Scientist: Our starting design is an antibody Fv against a RelE/ParE family toxin from a Bacteroidota type II toxin-antitoxin system.

Target: MDDLIEVKWTERSLSNAQDIKEYIRVKFTKKEVRKFENLLKQFETTVSNFPTLYPESENQKPLRRAVIHKHTTVYYIFKENAVTVIAMKDNRKLKPKG

Starting design: VH: EVQLVQSGAEVKKPGESLKISCKGSGYTSTSLTIGWVRQMPGKGLEWMGLINVYDGYLEYSPSFQGQVTISADKSITTAYLQWSSLKASDTAMYYCARITVDGGSILFSWGQGTLVTVSS VL: DIVMTQTPLSSPVTLGQPASISCRSSQSLVAPSGINLLSWLQQRPGQPPRLLIYEASNRFSGVPDRFSGSGAGTDFTLKISRVEAEDVGVYYCMQLLSRHLTFGGGTKVEIK

The two are predicted to dock like this:
Amino acid sequence: MDDLIEVKWTERSLSNAQDIKEYIRVKFTKKEVRKFENLLKQFETTVSNFPTLYPESENQKPLRRAVIHKHTTVYYIFKENAVTVIAMKDNRKLKPKG
Amino acid sequence: EVQLVQSGAEVKKPGESLKISCKGSGYTSTSLTIGWVRQMPGKGLEWMGLINVYDGYLEYSPSFQGQVTISADKSITTAYLQWSSLKASDTAMYYCARITVDGGSILFSWGQGTLVTVSS
Amino acid sequence: DIVMTQTPLSSPVTLGQPASISCRSSQSLVAPSGINLLSWLQQRPGQPPRLLIYEASNRFSGVPDRFSGSGAGTDFTLKISRVEAEDVGVYYCMQLLSRHLTFGGGTKVEIK
């Protein structure tokens, strides 16, 4: 009997995370990149203990929407006792600053 | 802001069944996670388990597995704690707590409690 | 199960003086993120528990700043800088690292 819910990442979600990290590295500092990494680790811990704590999207069930930071949203599903992270986005990535 | 309102105090005899409730009120998203906590007279807090009211995801603490039934009715945003046959040792205060996440942090808000007294 | 041990069992304190409550866990409560998944609850006489501190040191909304949490790993402390009459009650630590949540046995704070 497992005490933790397995958390899986799709290739898309890993790519999303890497793209956001690269955006932050270019626009800000290494400190902000580390903060982002820690937010993702905190997200994983949260859903491994409470996989249904974040709400389902009404229009895209069973997709769940986790706002982990005011600019960062993680999309995941919980099925068969496992969390699968589908995608993420960060609103700060919309446009490069000149 | 979801507020939790629990059903009223109960006085029962051993062998009787009982179902107590915890109703969430106020604005609610598509997620309502309710945990149950027992506090025996003069004792500390014991985690019993949780349920997500909307999707039915259910976990029991090993100490309470098979001892109680946790359930929900999403149409009225209510979680339940139920015994099929009460024992004197079930005499306790029972709290429900809403588990939420805000900015990645896990937070708890508590109902007022339901006192269950089981005596001959 | 993660065992949570609180000391002292009872803490009689003169009004206006500090109080210090210890919580020790049987294993580290540090999540992979580096955050300590320990909360402190207050239970005033005849009332339900109330969240005071989360993540070891973060004060919950509406909690007076005389309450502070500190510690890491397996050793945690709740401090009340100046005890007021309304602070009488039982204080519990609670770990959230495991889905099988466990509580300390409680520390009763009372005015002597």

How does it sit?

Colleague: The structures and binding outcomes are all computed, not measured. Binder residues carry HC or LC, for heavy or light chain, numbered sequentially along each; unlabelled residues are the target's. HC Leu50, Ile99, Val101 and Ile106 cover a hydrophobic patch around Phe50, Leu53 and Tyr54. HC Ser31 and Asn52 hydrogen-bond to Thr52, while HC Asp55 pairs with Arg64. The LC loops meet a helix at Lys41, Gln42 and Asn49.

Scientist: The first round changes HC Ser105 to Ala and LC Ser98 to Thr. Does the variant hold on as well as before?

Colleague: Yes, it's predicted to hold better, so both edits stay. The two positions still only graze Gln42 and Asn49, respectively. The backbone of neighbouring LC Arg99 gains a hydrogen bond to Asn49, so the benefit may be indirect.

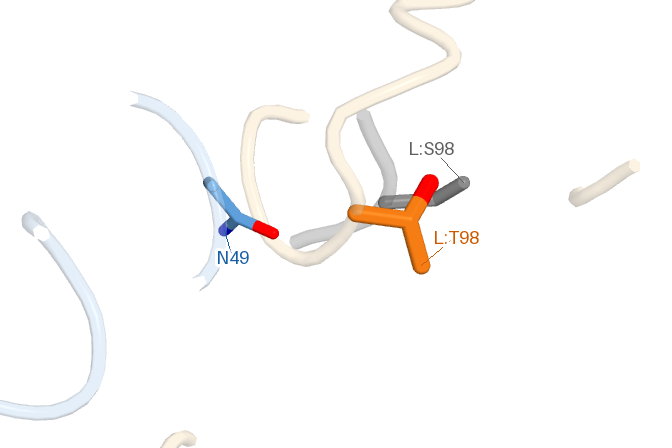
LC Ser98 to Thr near Asn49, with the old side chain gray, the new one orange and the target blue. Only one of the repeated predictions is pictured each time, with dashes for its possible hydrogen bonds; the discussion ignores those that don't recur across predictions.

Scientist: With LC Pro32 to Gln and LC Ile35 to Ser, will it bind worse than the best design so far?

Colleague: Yes, worse in the prediction, so neither stays. LC Ile35 rests against Gln42, and small, polar serine loses that contact. HC Gly104 and LC Ser33 also lose contacts with Gln42, suggesting a looser grip on the helix.

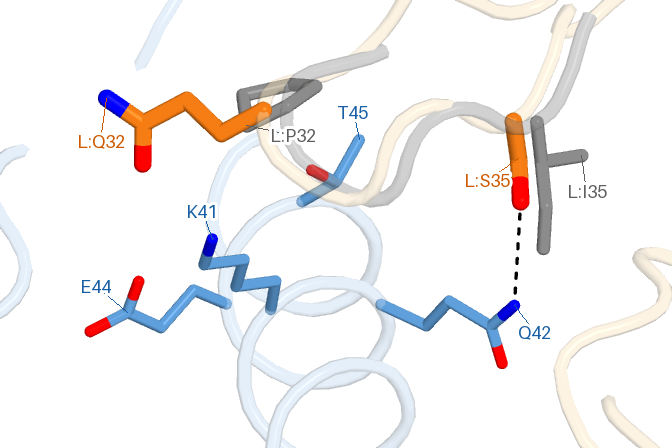
LC Pro32 to Gln and LC Ile35 to Ser near Lys41, Gln42 and Thr45.

Scientist: What are HC Asn52 to His and HC Val101 to Met likely to do to binding?

Colleague: Likely diminish it greatly. No reliable bound structure emerges. HC Asn52 normally bonds twice to Thr52, and HC Val101 fits against Leu53 and Tyr54; either larger replacement might crowd its site.

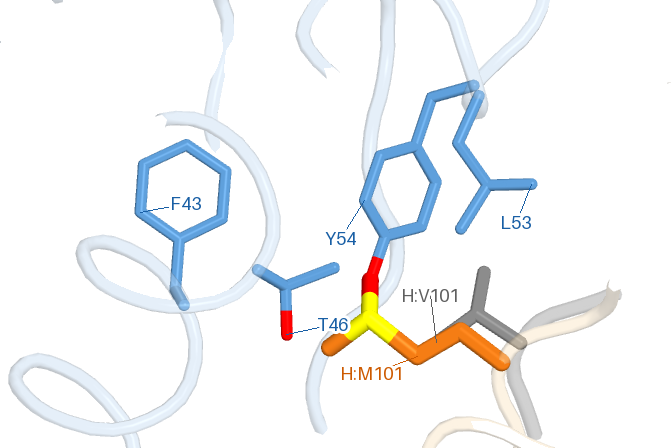
HC Val101 to Met near Leu53 and Tyr54.

Scientist: How do HC Thr100 to Tyr and LC Thr98 to Asn affect the thermodynamic favourability of binding?

Colleague: It's predicted to go down. Both positions are peripheral: the tyrosine finds no lasting partner, and the asparagine only brushes Leu4 and Asn49. Elsewhere, a hydrogen bond to Gln42 disappears and packing on Phe50 appears, leaving no clear explanation.

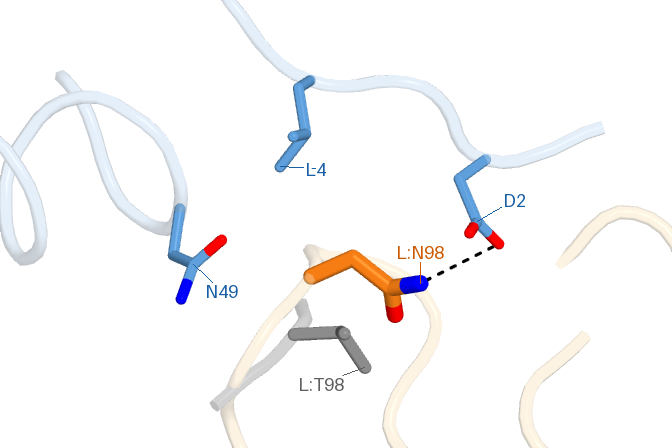
LC Thr98 to Asn near Leu4 and Asn49.

Scientist: Do HC Thr33 to Trp, HC Tyr57 to Phe, HC Ile99 to Val and LC Arg99 to Leu weaken the interaction?

Colleague: Yes, the modelled interaction weakens sharply, with no dependable placement. The original HC residues touch the Phe50 to Leu53 stretch, while LC Arg99 bonds to Asp3's backbone. Leucine's side chain cannot make that bond, and tryptophan may crowd Leu53, but the causes can't be separated.

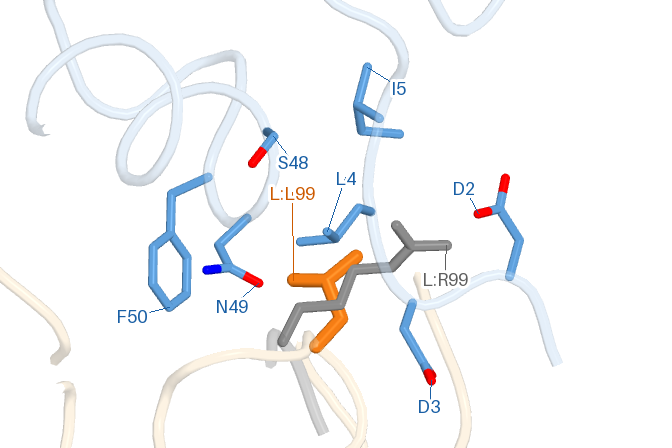
LC Arg99 to Leu near Asp3, Ile5 and Asn49.

Scientist: Pick the word for binding after HC Gly104 to Tyr and LC Arg99 to Lys: stronger or weaker?

Colleague: Stronger, as predicted here, and both carry forward. Glycine offers only a backbone bond to Gln42; tyrosine lies against Leu39 and Gln42, its backbone bonding to Thr46. Lysine preserves the bond to Asp3, and HC Gly103 gains one to Tyr54. Covering more of the helix plausibly helps, though neither edit is tested alone.

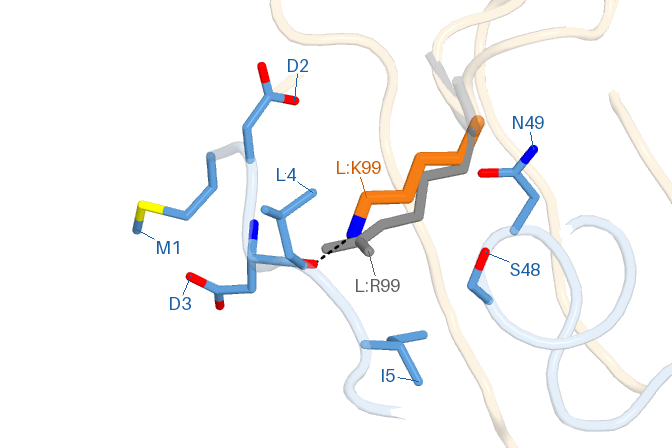
LC Arg99 to Lys near Asp3 and Asn49.

Scientist: With HC Tyr104 to Trp, LC Ala31 to Arg, LC Ser33 to Asp and LC Thr98 to Ile, does it hold on as well?

Colleague: No, it's predicted to hold far less well, and its position is uncertain. Tryptophan may be too broad beside Leu39. Two new charges also arrive near Gln42, where neutral LC Ser33 supplies a hydrogen bond, and burying them could be costly.

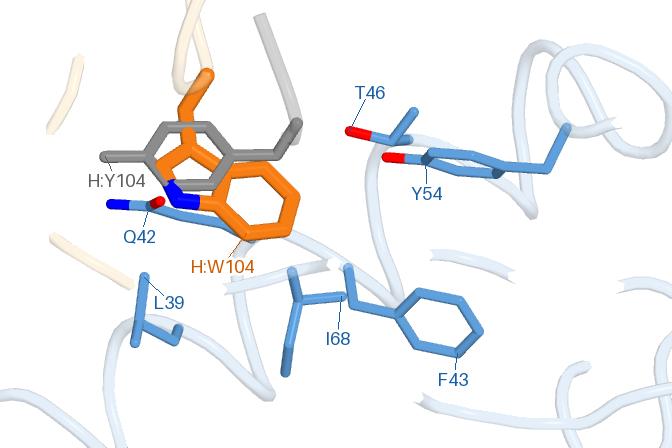
HC Tyr104 to Trp near Leu39, Gln42 and Thr46.

Scientist: Take HC Ser31 to Asn, HC Thr100 to Tyr, HC Tyr104 to Leu and LC Leu97 to Ile. Is that going to bind worse?

Colleague: No, predicted binding is better, making this the best design so far. HC Leu104 gives up the Thr46 bond but reaches Phe43 and Ile68 as well as Leu39 and Gln42. The other three keep their contacts, and HC Ile106 gains packing on Thr46 and Leu53. A branched side chain seems to suit this hydrophobic pocket, although the gain belongs to the whole set.

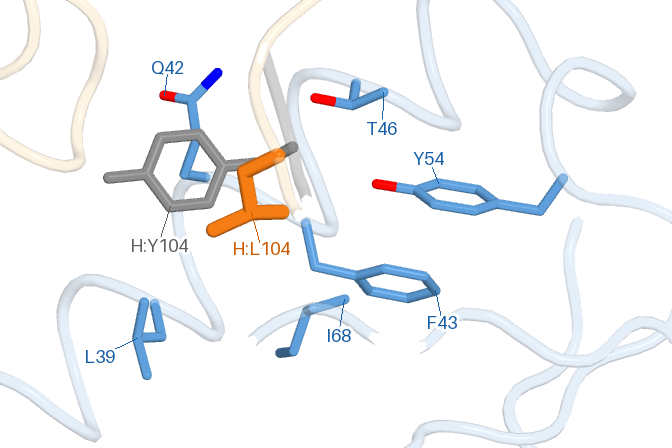
HC Tyr104 to Leu near Leu39, Phe43 and Ile68.

Scientist: What's the likely effect on binding of HC Asn31 to Gln, HC Tyr57 to Ser, HC Val101 to Trp and LC Ile97 to Lys?

Colleague: Likely a large loss. The binder shifts. Glutamine drops asparagine's bonds to the Thr52 and Leu53 backbone, serine loses Pro51 and Phe78, and lysine trades the Asn49 bond for contact with Leu4. Tryptophan reaches Gln42 and Thr46 but leaves Leu53. The new contacts apparently don't compensate.

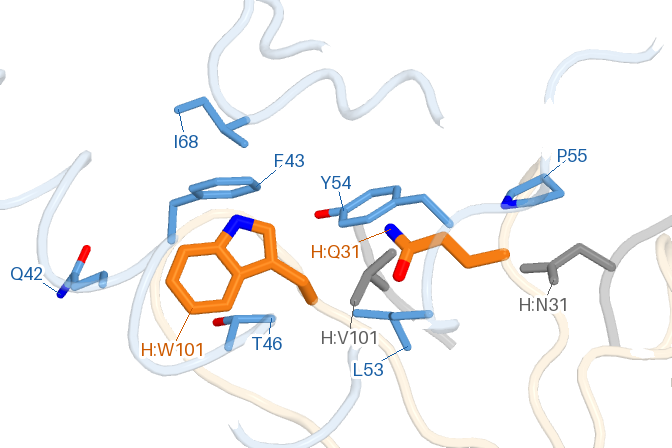
HC Val101 to Trp and HC Asn31 to Gln near Leu53, Tyr54 and Pro55.

Scientist: How does binding favourability respond to HC Asn52 to Tyr, HC Ile99 to Tyr, HC Leu104 to Trp and LC His100 to Ile?

Colleague: The computed favourability falls steeply. Without a trustworthy structure, I can only suspect that the large aromatics overfill the sites at Thr52, Leu53 and Phe43. LC His100's contact with Met1 is also at risk.

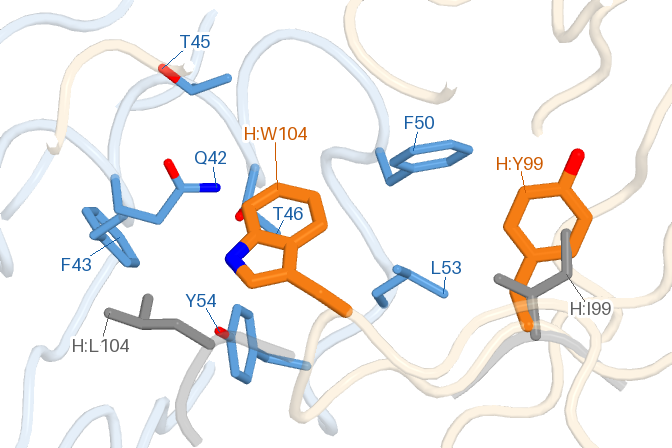
HC Leu104 to Trp and HC Ile99 to Tyr, overlaid on the earlier pose near Phe43, Phe50 and Leu53.

Scientist: Is the interaction weakened by HC Leu50 to Ile, HC Ile106 to Asn, LC Ile97 to Val and LC Leu101 to Val?

Colleague: Yes, severely in the prediction, with no convincing complex. HC Leu50, HC Ile106 and LC Leu101 all press on Phe50. Reshaping, shortening or adding polarity to that nonpolar surround probably leaves the ring poorly covered.

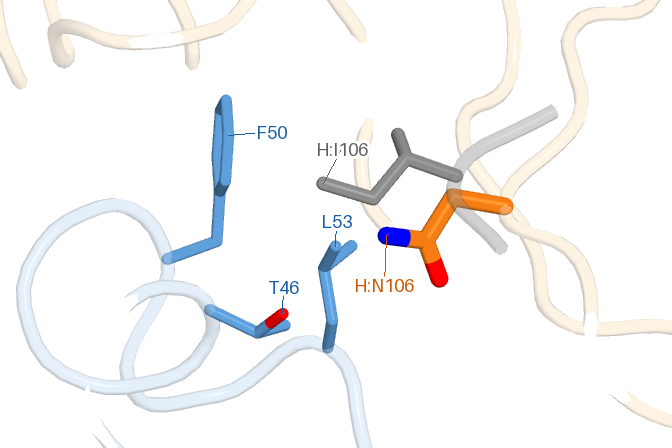
HC Ile106 to Asn, overlaid on the earlier pose near Thr46, Phe50 and Leu53.

Scientist: HC Asn52 to Ser with LC Ala31 to Tyr: stronger or weaker?

Colleague: Weaker, as modelled. Tyrosine turns a glancing contact into packing on Gln42 and Thr45, plus a bond to Thr46. But the shorter serine loses asparagine's bonds to Thr52, and HC Asn31 and Asp55 lose theirs too. That network seems to outweigh the added contacts.

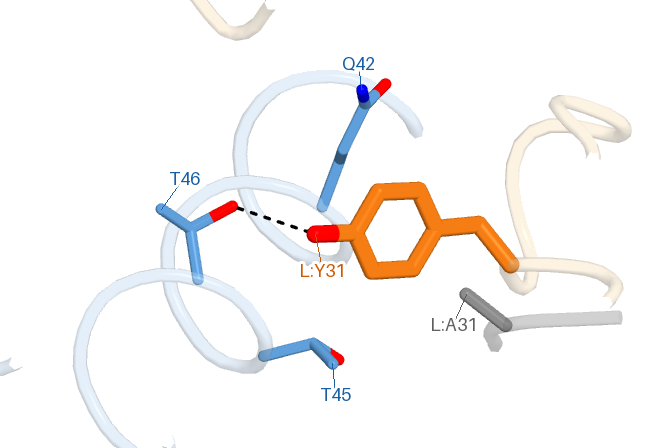
LC Ala31 to Tyr near Gln42, Thr45 and Thr46.

Scientist: Does it hold on as well with HC Asp55 to Glu, HC Leu104 to Phe, LC Pro32 to Asp and LC His100 to Val?

Colleague: No, the expected hold is far weaker. Glutamate keeps the Arg64 salt bridge but approaches Glu56, which may repel it. Phenylalanine misses Phe43 and Ile68, aspartate only skims Lys41, and valine leaves Met1. HC Asn52 also loses its Thr52 bonds.

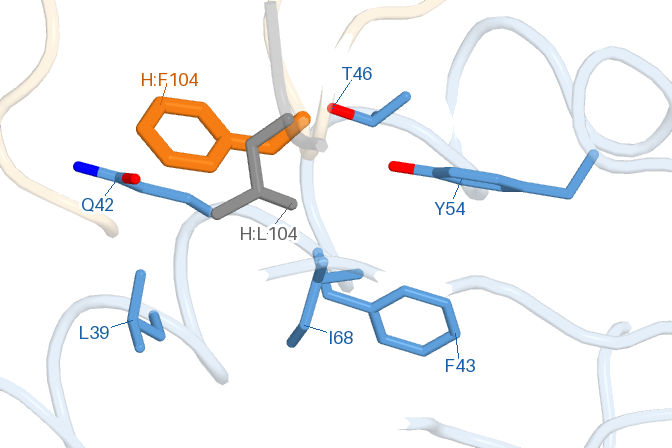
HC Leu104 to Phe near Leu39, Phe43 and Ile68.

Scientist: Will it bind worse with HC Asp55 to Tyr, HC Tyr57 to Asn, LC Lys99 to His and LC His100 to Ile?

Colleague: Yes, far worse by prediction. The new tyrosine bonds to Glu56 but cannot form a salt bridge with Arg64, and asparagine loses the ring's contacts with Pro51 and Phe78. The LC edits release Asp3 and Met1, so losses on both chains may add up.

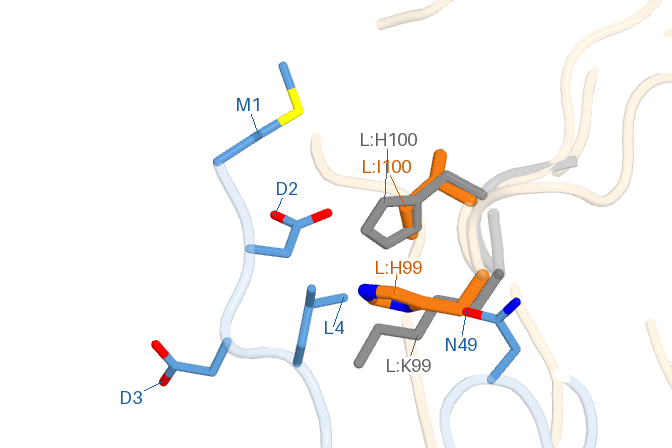
LC Lys99 to His and LC His100 to Ile near Met1, Asp3 and Asn49.

Scientist: What are HC Tyr57 to Asn and LC Leu96 to Ser likely to do?

Colleague: Likely diminish binding. LC position 96 only grazes Asn49 either way. Asparagine again misses Pro51 and Phe78, and HC Asp55 loses its Thr52 bond. Proline and phenylalanine make good partners for an aromatic ring, so its removal is the likelier cause.

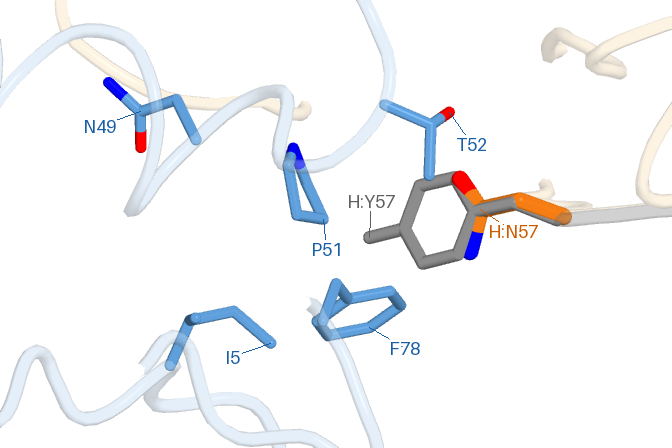
HC Tyr57 to Asn near Pro51, Thr52 and Phe78.

Scientist: How is thermodynamic favourability affected by HC Asp55 to Asn and HC Leu104 to Ile?

Colleague: It's predicted to be about unchanged, so the best design so far stands. Isoleucine keeps Leu39, Gln42 and Ile68, though not Phe43. Asparagine gives up the Arg64 salt bridge and a Thr52 bond, suggesting these are dispensable here, unless other changes offset them.

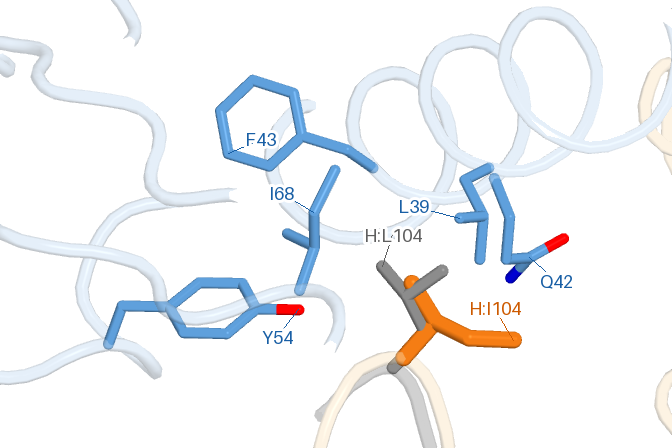
HC Leu104 to Ile near Leu39, Gln42 and Ile68.

Scientist: Which design comes out best overall?

Colleague: The one from round eight, predicted to bind far better than the start, with a confidently modelled interface. It carries HC Asn31, Tyr100, Leu104 and Ala105, with LC Ile97, Thr98 and Lys99.

Final design: VH: EVQLVQSGAEVKKPGESLKISCKGSGYTSTNLTIGWVRQMPGKGLEWMGLINVYDGYLEYSPSFQGQVTISADKSITTAYLQWSSLKASDTAMYYCARIYVDGLAILFSWGQGTLVTVSS VL: DIVMTQTPLSSPVTLGQPASISCRSSQSLVAPSGINLLSWLQQRPGQPPRLLIYEASNRFSGVPDRFSGSGAGTDFTLKISRVEAEDVGVYYCMQLITKHLTFGGGTKVEIK

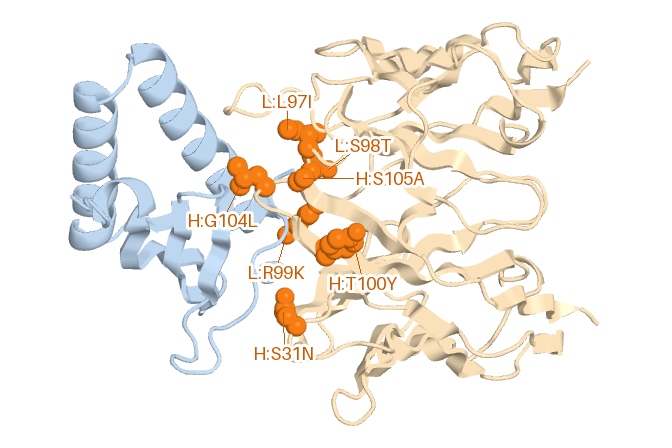
The final complex, with the target pale blue, the binder pale orange and side chains that differ from the start as orange spheres.

Scientist: So what does this target want from a binder?

Colleague: Every round combines edits, so individual preferences are inferences. The predictions favour branched nonpolar side chains: leucine or perhaps isoleucine at HC 104, against Leu39 and Ile68, and HC Leu50, Ile99, Val101 and Ile106 with LC Leu101 over Phe50 and Leu53.

They also favour HC Asn31 and Asn52 bonding around Thr52, tyrosine at HC 57 against Pro51 and Phe78, LC Ile35 beside Gln42, and lysine or arginine at LC 99 reaching Asp3's backbone.

They disfavour variants that break the Thr52 network, put polarity against Phe50, bring an acid close to Glu56, or place tryptophan at HC 33, 101 or 104.